The target is the Colicin E3-like ribonuclease domain-containing protein from Carbonactinospora thermoautotrophica.

Target sequence: MVAFGQKGDQARPKRKPKKPQQERVWNCSPGESDVWQDLKPYKRGWKTDGRGNFYQWDYRHNDIEMWEKRGSRLYHVGSVDPENGDLYKGPKHKPMRLPW

Starting nanobody (the binder), numbered sequentially along the chain: EVQLVESGGGLVQAGDSLRLSCTASGRISRTYLMAWFRQAPGKEREFVSVIRRKDGSTDYADSVRGRFSISADSAKNTVYLQMNSLKPEDTAVYYCAVIFGFVTRDPRDEEYYDHWGQGTQVTVSS

Predicted structure:
């Protein structure tokens, strides 16, 4: 296999690279997810657990994105397994203003 | 509204076995995690084991893995902790705790558990 066209000389200081997270796409719809169905409806299609956390279905991965409200912002907690409810990926997105 | 009642504690000798039970009563969610924590004298409370009702999956603290076994009888809303090959360092008050709902950040972290039992004393003499 020939070289990939990677540019080799980036001349940057190094911290140890973190192992990349594996991308997973679930075979699950919102209607099939007991986890999603158990959450309480909120505003604008969001759901909540009543403990200050807010959830959206991620149609790209068919999982559940978990956010924590702190003041006027939501902070991404991670991605939730739609089948068993485990937080299986850590935070990936920047904080956002409340979308409602 | 939810009450957790532990039972089965007692005084045993090193190498013995003991079985703890935790029964949940009152208004019970359709799904939950039930866990055992323990607190030895002068120490912080620590995670022991957890079982998820939905799929029966389990986890254990490294200090008890291979010796303790958690199981559930969903028809009775009861969780058991079978403790084999007991050691003096297993001496503690054992607490049952529950998280209602599906979403869990960290089932080993006591901060996320909604309800707690009163505890049952386990004493292991040499």
């Amino acid at each position: 296999m020939v070289a990939f066209g990677q540019k080799g000389d980036q001349a940057r200081p190094k911290r140890k690279p973190k192992k990349p997270q594996q991308e997973r796409v679930w075979n699950c719809s919102p209607g099939e997810s007991d986890v999603w169905q158990d959450l309480k409806p909120y505003k604008r299609g969001w759901k909540t657990d009543g403990r200050g956390n807010f959830y959206q279905w991620d149609y790209r991965h068919n999982d559940i994105e978990m956010w924590e409200k702190r003041g006027s912002r939501l902070y991404h907690v991670g991605s939730v397994d739609p089948e068993n409810g485990d937080l299986y990926k850590g935070p990936k997105h920047k904080p956002m203003r409340l979308p409602w | 509204e939810v009450q957790l009642v532990e039972s089965g504690g007692g005084l045993v000798q090193a190498g013995d076995s003991l079985r703890l039970s935790c029964t949940a009563s009152g208004r019970i969610s359709r799904t939950y995690l039930m866990a055992w924590f323990r607190q030895a004298p002068g120490k912080e409370r620590e995670f022991v084991s957890v079982i998820r009702r939905k799929d029966g999956s389990t986890d254990y603290a490294d200090s008890v893995r291979g010796r303790f076994s958690i199981s559930a009888d969903s028809a009775k809303n009861t969780v058991y902790l079978q403790m084999n090959s007991l050691k003096p360092e297993d001496t503690a008050v054992y607490y049952c705790a529950v998280i209602f709902g599906f979403v869990t950040r960290d089932p080993r972290d006591e901060e996320y558990y909604d309800h707690w039992g009163q505890g049952t004393q386990v004493t292991v003499s040499s």

All structures were computer models, and the effects on binding were predicted from their interfaces rather than measured.

## Trial 1: F102Y and T104V

The CDR3 mutations F102Y and T104V together ranked better than the starting nanobody. Tyrosine lay against target D34, V35 and D38, as phenylalanine had, and V104 kept threonine's backbone hydrogen bond with target G85. An added hydroxyl may suit the acidic patch, but the unchanged contacts did not reveal which mutation helped. This variant became the parent.

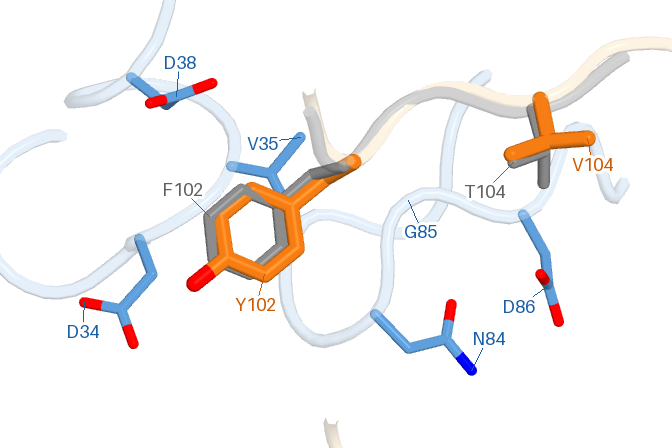
F102Y and T104V near target D34, V35, D38 and G85, with old side chains in gray, new ones in orange and target residues in blue. Here and below, any dashes link polar atoms that lie close in one sampled model; the text follows the consensus of the predictions, so the two can differ.

## Trial 2: S57N and Y102V

Combining S57N in CDR2 with Y102V gave a design that ranked far worse, and its complex could not be modelled reliably. S57 had made no consistent contact, whereas Y102 had covered target D34, V35 and D38. Valine may have been too short to replace the ring, though S57N could have contributed. The parent was kept.

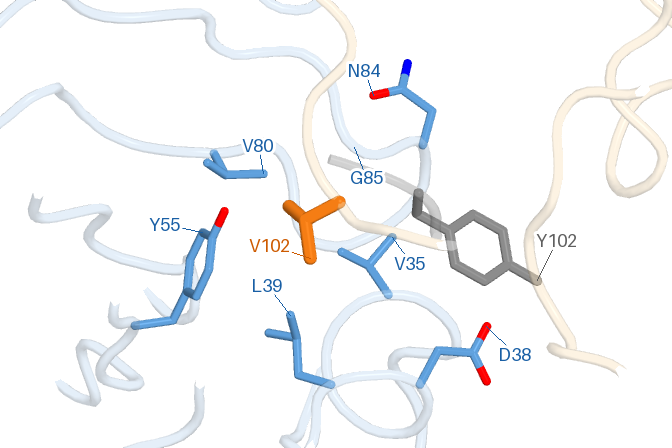
Y102V beside target V35, D38 and Y55.

## Trial 3: Y32H

With Y32H alone, in CDR1, the nanobody ranked far better. Neither tyrosine nor histidine consistently touched the target, so direct contacts did not explain the gain. The differences appeared in CDR2, where K54 settled against target E83 and D55 formed a hydrogen bond with target N84. The smaller ring may have let the loops sit differently. Y32H was carried forward in the new parent.

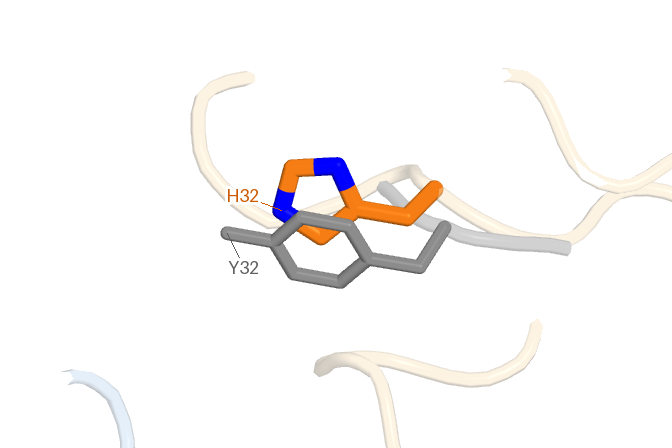
Y32H, with the old binder laid onto the new pose and no target residue near enough to draw.

## Trial 4: F100Y and R105Y

F100Y and R105Y, both in CDR3, ranked far worse as a pair and left the binder's placement uncertain. In the parent, F100 had made a backbone hydrogen bond to target R51. R105 had rested on target M66 and V77 and formed a salt bridge with E68, despite the nearby positive charge of R70. Tyrosine could not supply that salt bridge, a plausible cause of the drop. Neither mutation was retained.

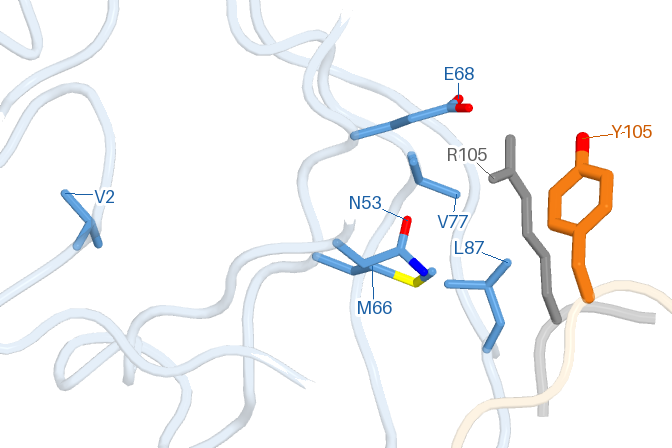
R105Y among target N53, M66, E68 and V77.

## Trial 5: S57I and G101S

The variant carrying S57I in CDR2 and G101S in CDR3 ranked worse. Isoleucine turned a glancing contact with target F4 into real packing, while S101, like glycine, only brushed target D38. Binder H32 gained packing and a hydrogen bond with D38, but binder R30 came near the like-charged target K40, and the CDR2 contacts with target E83 and N84 disappeared. The new contacts apparently did not offset the costs, and the parent stayed.

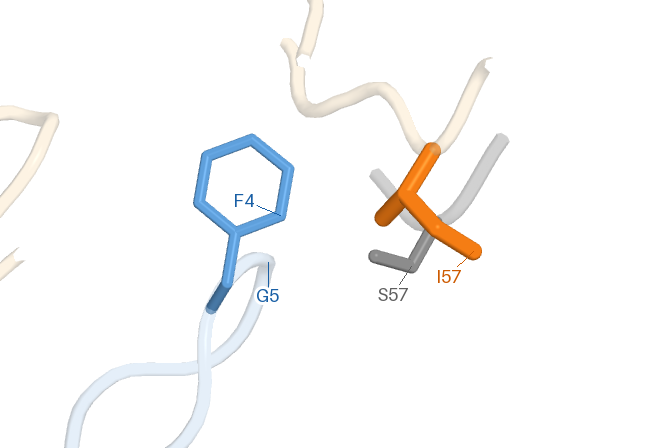
S57I next to target F4 and G5.

## Trial 6: R105I

On its own, R105I ranked worse. Isoleucine still met target M66 but lost arginine's contact with V77 and its salt bridge with E68. The binder also moved, giving up its CDR2 contacts with target E83 and N84. A hydrophobic side chain seemed to replace only part of arginine, which offers both a long nonpolar stem and a charged tip. R105 was kept.

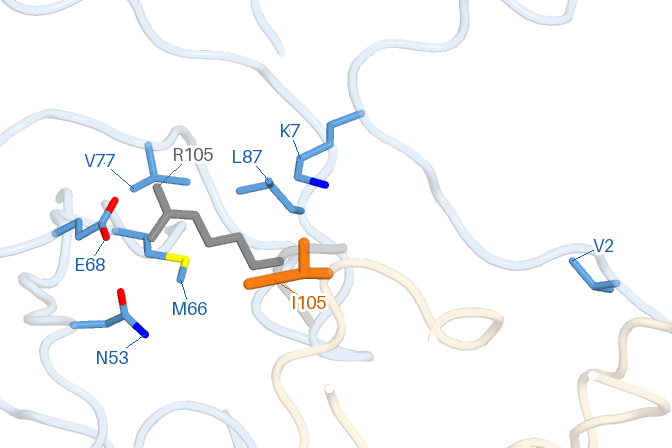
R105I facing target M66, E68 and V77.

## Trial 7: G101P and Y102F

Changing the neighbors G101P and Y102F produced a far worse ranking, with no dependable model of the complex. G101 had only grazed target D38, but proline restricts the backbone and may have distorted the loop that presented Y102 to target D34, V35 and D38. Phenylalanine had occupied that site in the starting design, which made proline the stronger suspect without proving it. Both were discarded.

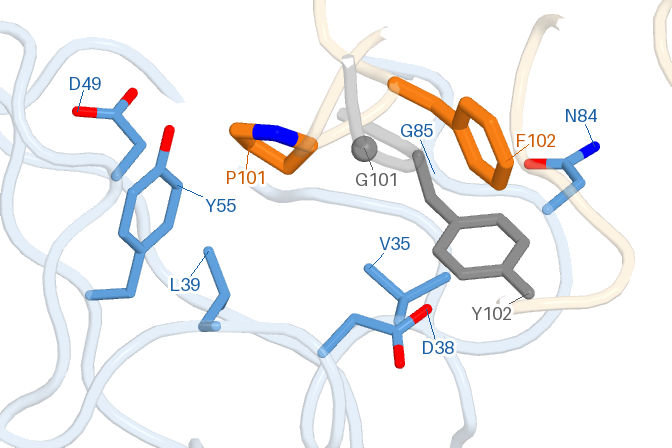
G101P and Y102F near target V35, D38 and Y55.

## Trial 8: I51M and Y102H

I51M in CDR2, paired with Y102H, ranked far worse. Methionine lost isoleucine's faint contact with target F4, while histidine still lay against target D34, V35 and D38. Binder Y112 gained a backbone hydrogen bond to target R51, but CDR2 let go of target E83 and N84. Keeping a ring on the same residues did not preserve the ranking, although the fault could have lain with either mutation. The parent was unchanged.

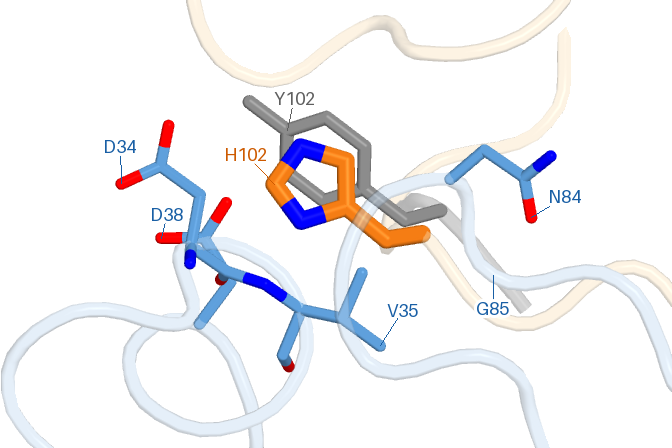
Y102H against target D34, V35 and D38.

## Trial 9: R52H and Y102N

The design with R52H and Y102N ranked far worse and could not be placed on the target with confidence. In CDR2, R52 had lain along target F4, N84 and D86 and formed a salt bridge with D86. Histidine is shorter and mostly uncharged, and asparagine lacks the broad face of Y102. Either loss might have been enough, and neither mutation was adopted.

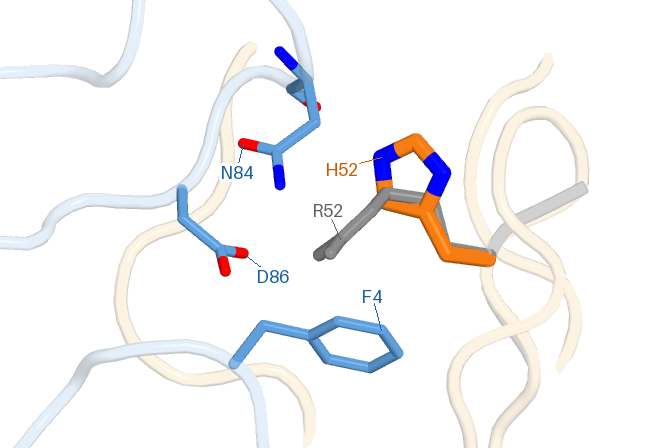
R52H near target F4, N84 and D86, with the variant laid onto the earlier design's pose.

## Trial 10: Y112R

Y112R in CDR3 left the ranking about the same. Tyrosine had only skimmed target R51, and arginine found no lasting partner. Elsewhere, binder K54, S57 and V104 gained packing with target N84, V2 and G85, respectively, while D55 lost its hydrogen bond to target N84. Position 112 appeared peripheral, and the parent was retained.

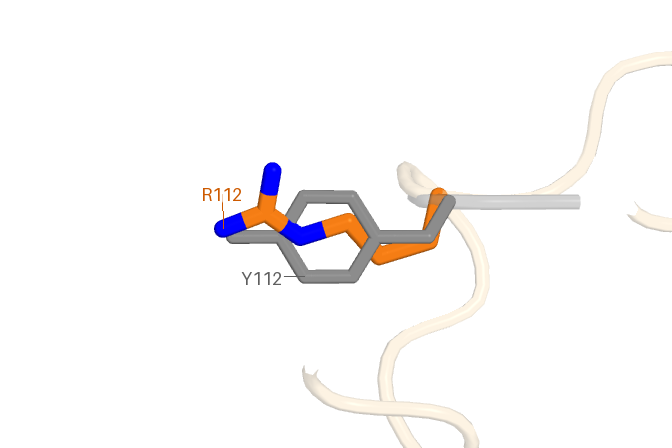
Y112R, with no target residue close enough to be shown.

## Trial 11: Y102T

As a single mutation, Y102T ranked far worse. Threonine reached target V35 and D38 but no longer D34, the binder changed position, and its D55 lost the hydrogen bond to target N84. With no second mutation involved, this was direct evidence that position 102 mattered, probably because a small branched side chain covered too little of the target helix. Y102 stayed.

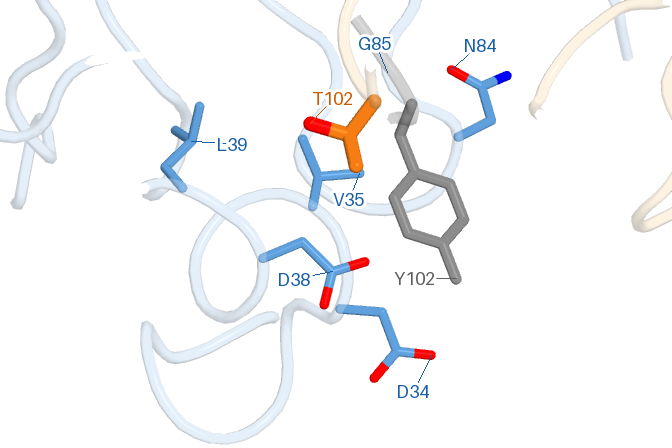
Y102T alongside target D34, V35 and D38.

## Trial 12: R52S and Y102I

R52S together with Y102I ranked far worse, yielding no trustworthy binding arrangement. Serine had neither the reach nor the charge for the salt bridge between R52 and target D86. Isoleucine offered hydrophobic bulk but not the flat ring that had spanned target D34, V35 and D38. Their effects could not be separated, and the parent stood.

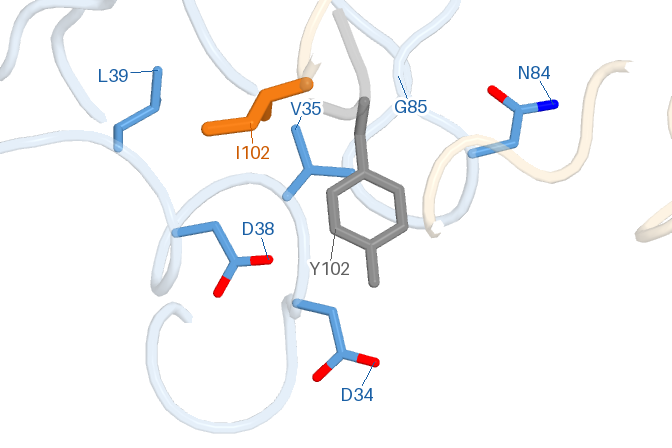
Y102I close to target D34, V35 and D38.

## Trial 13: R105G

The ranking was far worse after R105G, and the modelled complex became unreliable. Glycine removed the whole side chain that had touched target M66, V77 and E68, and it may also have loosened CDR3. The drop exceeded that of R105I, suggesting that nonpolar packing had value here even without the charge. Arginine remained in the parent.

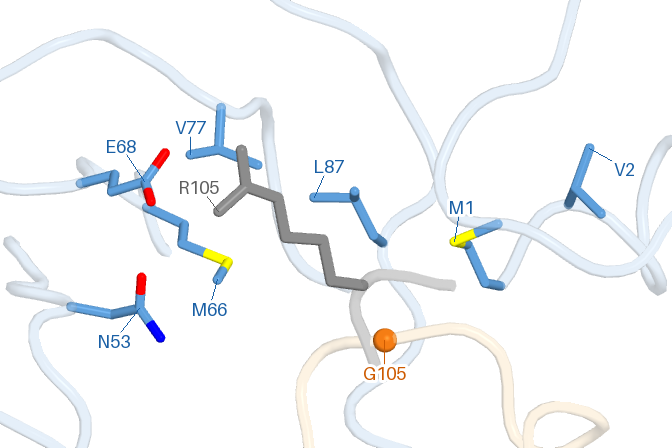
R105G opposite target M66, E68 and V77.

## Trial 14: Y102F and R105P

A variant with Y102F and R105P ranked far worse. Phenylalanine kept the contacts with target D34, V35 and D38, but proline only grazed target M66 and L87 and made no salt bridge with E68. The CDR2 contacts with target E83 and N84 also vanished. Given the single mutations at 105, proline was the likelier cause, though the missing hydroxyl at 102 may have mattered too. The pair was dropped.

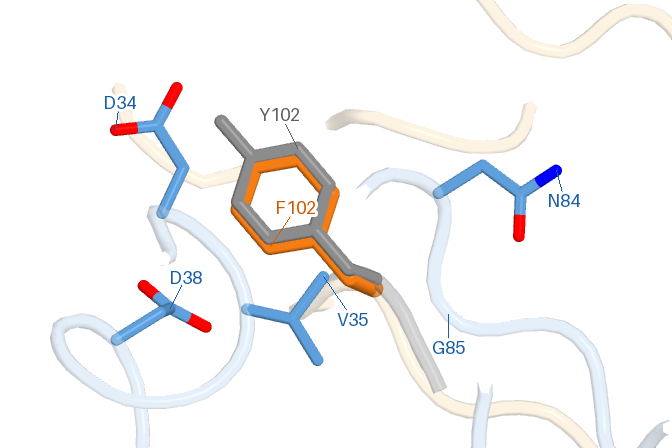
Y102F over target D34, V35 and D38.

## Trial 15: D55L

D55L in CDR2 ranked roughly level with the parent. Leucine traded aspartate's hydrogen bond to target N84 for packing against the same residue. The binder shifted, and its K54 left target E83. These CDR2 contacts had disappeared in several poorer variants, but this result suggested that they were replaceable and did not alone explain those drops. D55 was kept.

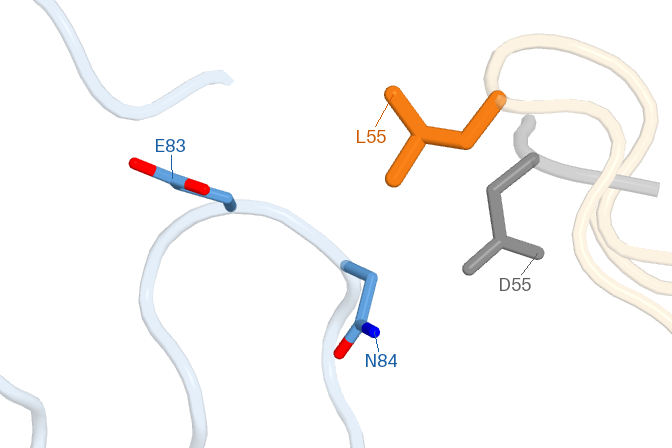
D55L beside target E83 and N84.

## Trial 16: L33Q and Y102T

When L33Q in CDR1 accompanied Y102T, the design ranked far worse and its position on the target was unresolved. L33 had made a hydrophobic contact with target F4, for which polar glutamine was probably less suited. Because Y102T had already caused a large drop alone, this trial said little about position 33. The parent did not change.

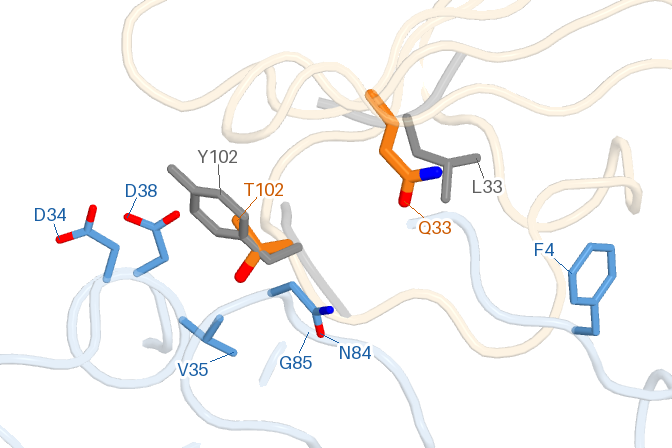
L33Q and Y102T with target F4, D34, V35 and D38.

## Trial 17: F100D and P107K

Introducing F100D and P107K into CDR3 gave a better ranking. D100 preserved the backbone hydrogen bond to target R51, so that bond did not need an aromatic side chain. K107 exchanged proline's packing against target F4 for a salt bridge with target D86. Binder R52 gained packing and a hydrogen bond to the backbone of target G85, while K54 lost touch with target E83. The new charge pair was a plausible source of the gain, but neither mutation was tested alone. Both entered the parent.

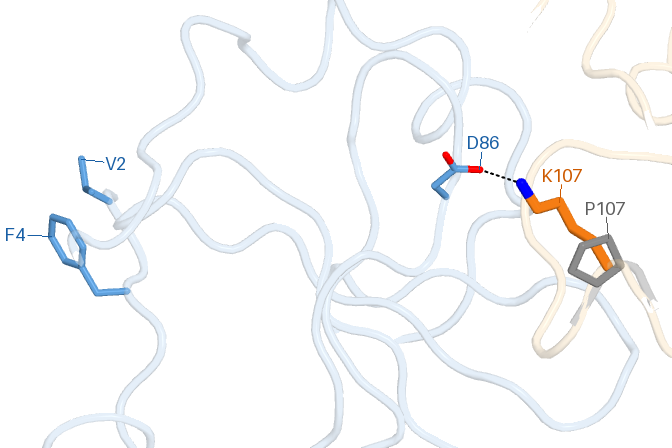
P107K near target V2, F4 and D86.

## Trial 18: I99M and Y102T

The CDR3 pair I99M and Y102T ranked worse than the updated parent. Methionine lost a marginal contact with target R51, and threonine again reached target V35 and D38 but missed D34. Binder V104 gained backbone hydrogen bonds with target G85 and L87, while R52 lost its hold on G85 and D55 its bond to target N84. The pattern again fitted a preference for a large ring at 102, and the parent was kept.

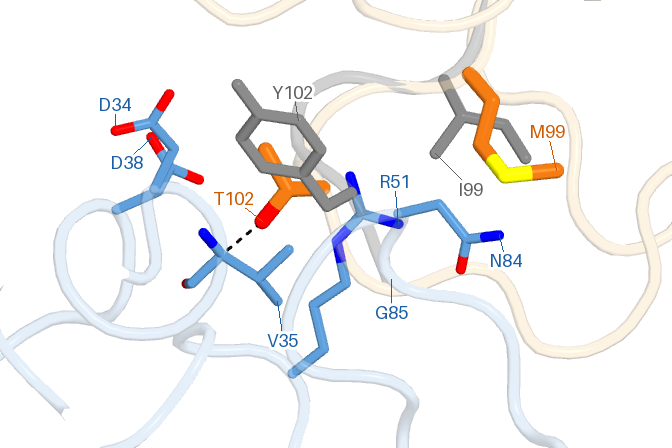
I99M and Y102T with target D34, V35, D38 and R51.

## The resulting design

The best design came from trial 17 and carried Y32H, F100D, Y102, V104 and P107K, with the two inherited from trial 1 replacing F102 and T104. It ranked far better than the starting nanobody, and its interface was predicted with confidence.

Final sequence: EVQLVESGGGLVQAGDSLRLSCTASGRISRTHLMAWFRQAPGKEREFVSVIRRKDGSTDYADSVRGRFSISADSAKNTVYLQMNSLKPEDTAVYYCAVIDGYVVRDKRDEEYYDHWGQGTQVTVSS

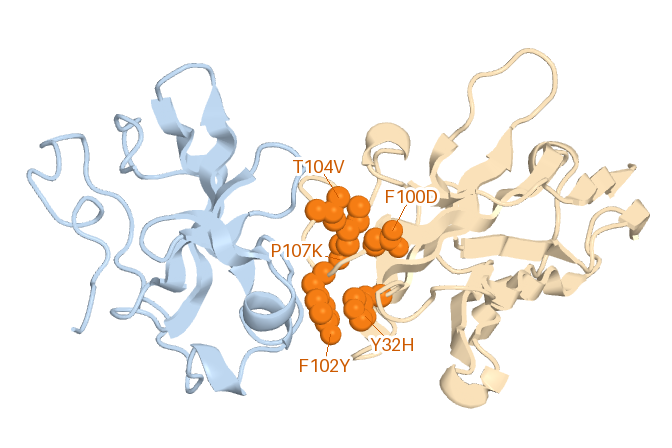
The whole final complex, with the target in pale blue, the binder in pale orange and side chains that differ from the start as orange spheres.

Against this target, the predictions favor a CDR3 with a large aromatic side chain at 102, tyrosine in the best design, covering target D34, V35 and D38. They also favor arginine at 105, whose stem lies on target M66 and V77 while its tip pairs with E68. Between them, binder V103 supplies hydrophobic contact with target Y55, M66 and V80, although it was never varied.

Complementary charges surround this core. Binder R52 and K107 pair with target D86, R30 with target D38, K54 with target D34, and D114 with target R51. Of these, R30, K54 and D114 went untested, and R52 and K107 were changed only in pairs. Histidine is favored over tyrosine at binder position 32, apparently for an indirect reason, while positions 55 and 112 each tolerated a very different side chain.

The predictions argue against small or branched residues at 102 and against giving up arginine at 105. Less certainly, they discourage replacing R52 or placing proline at 101.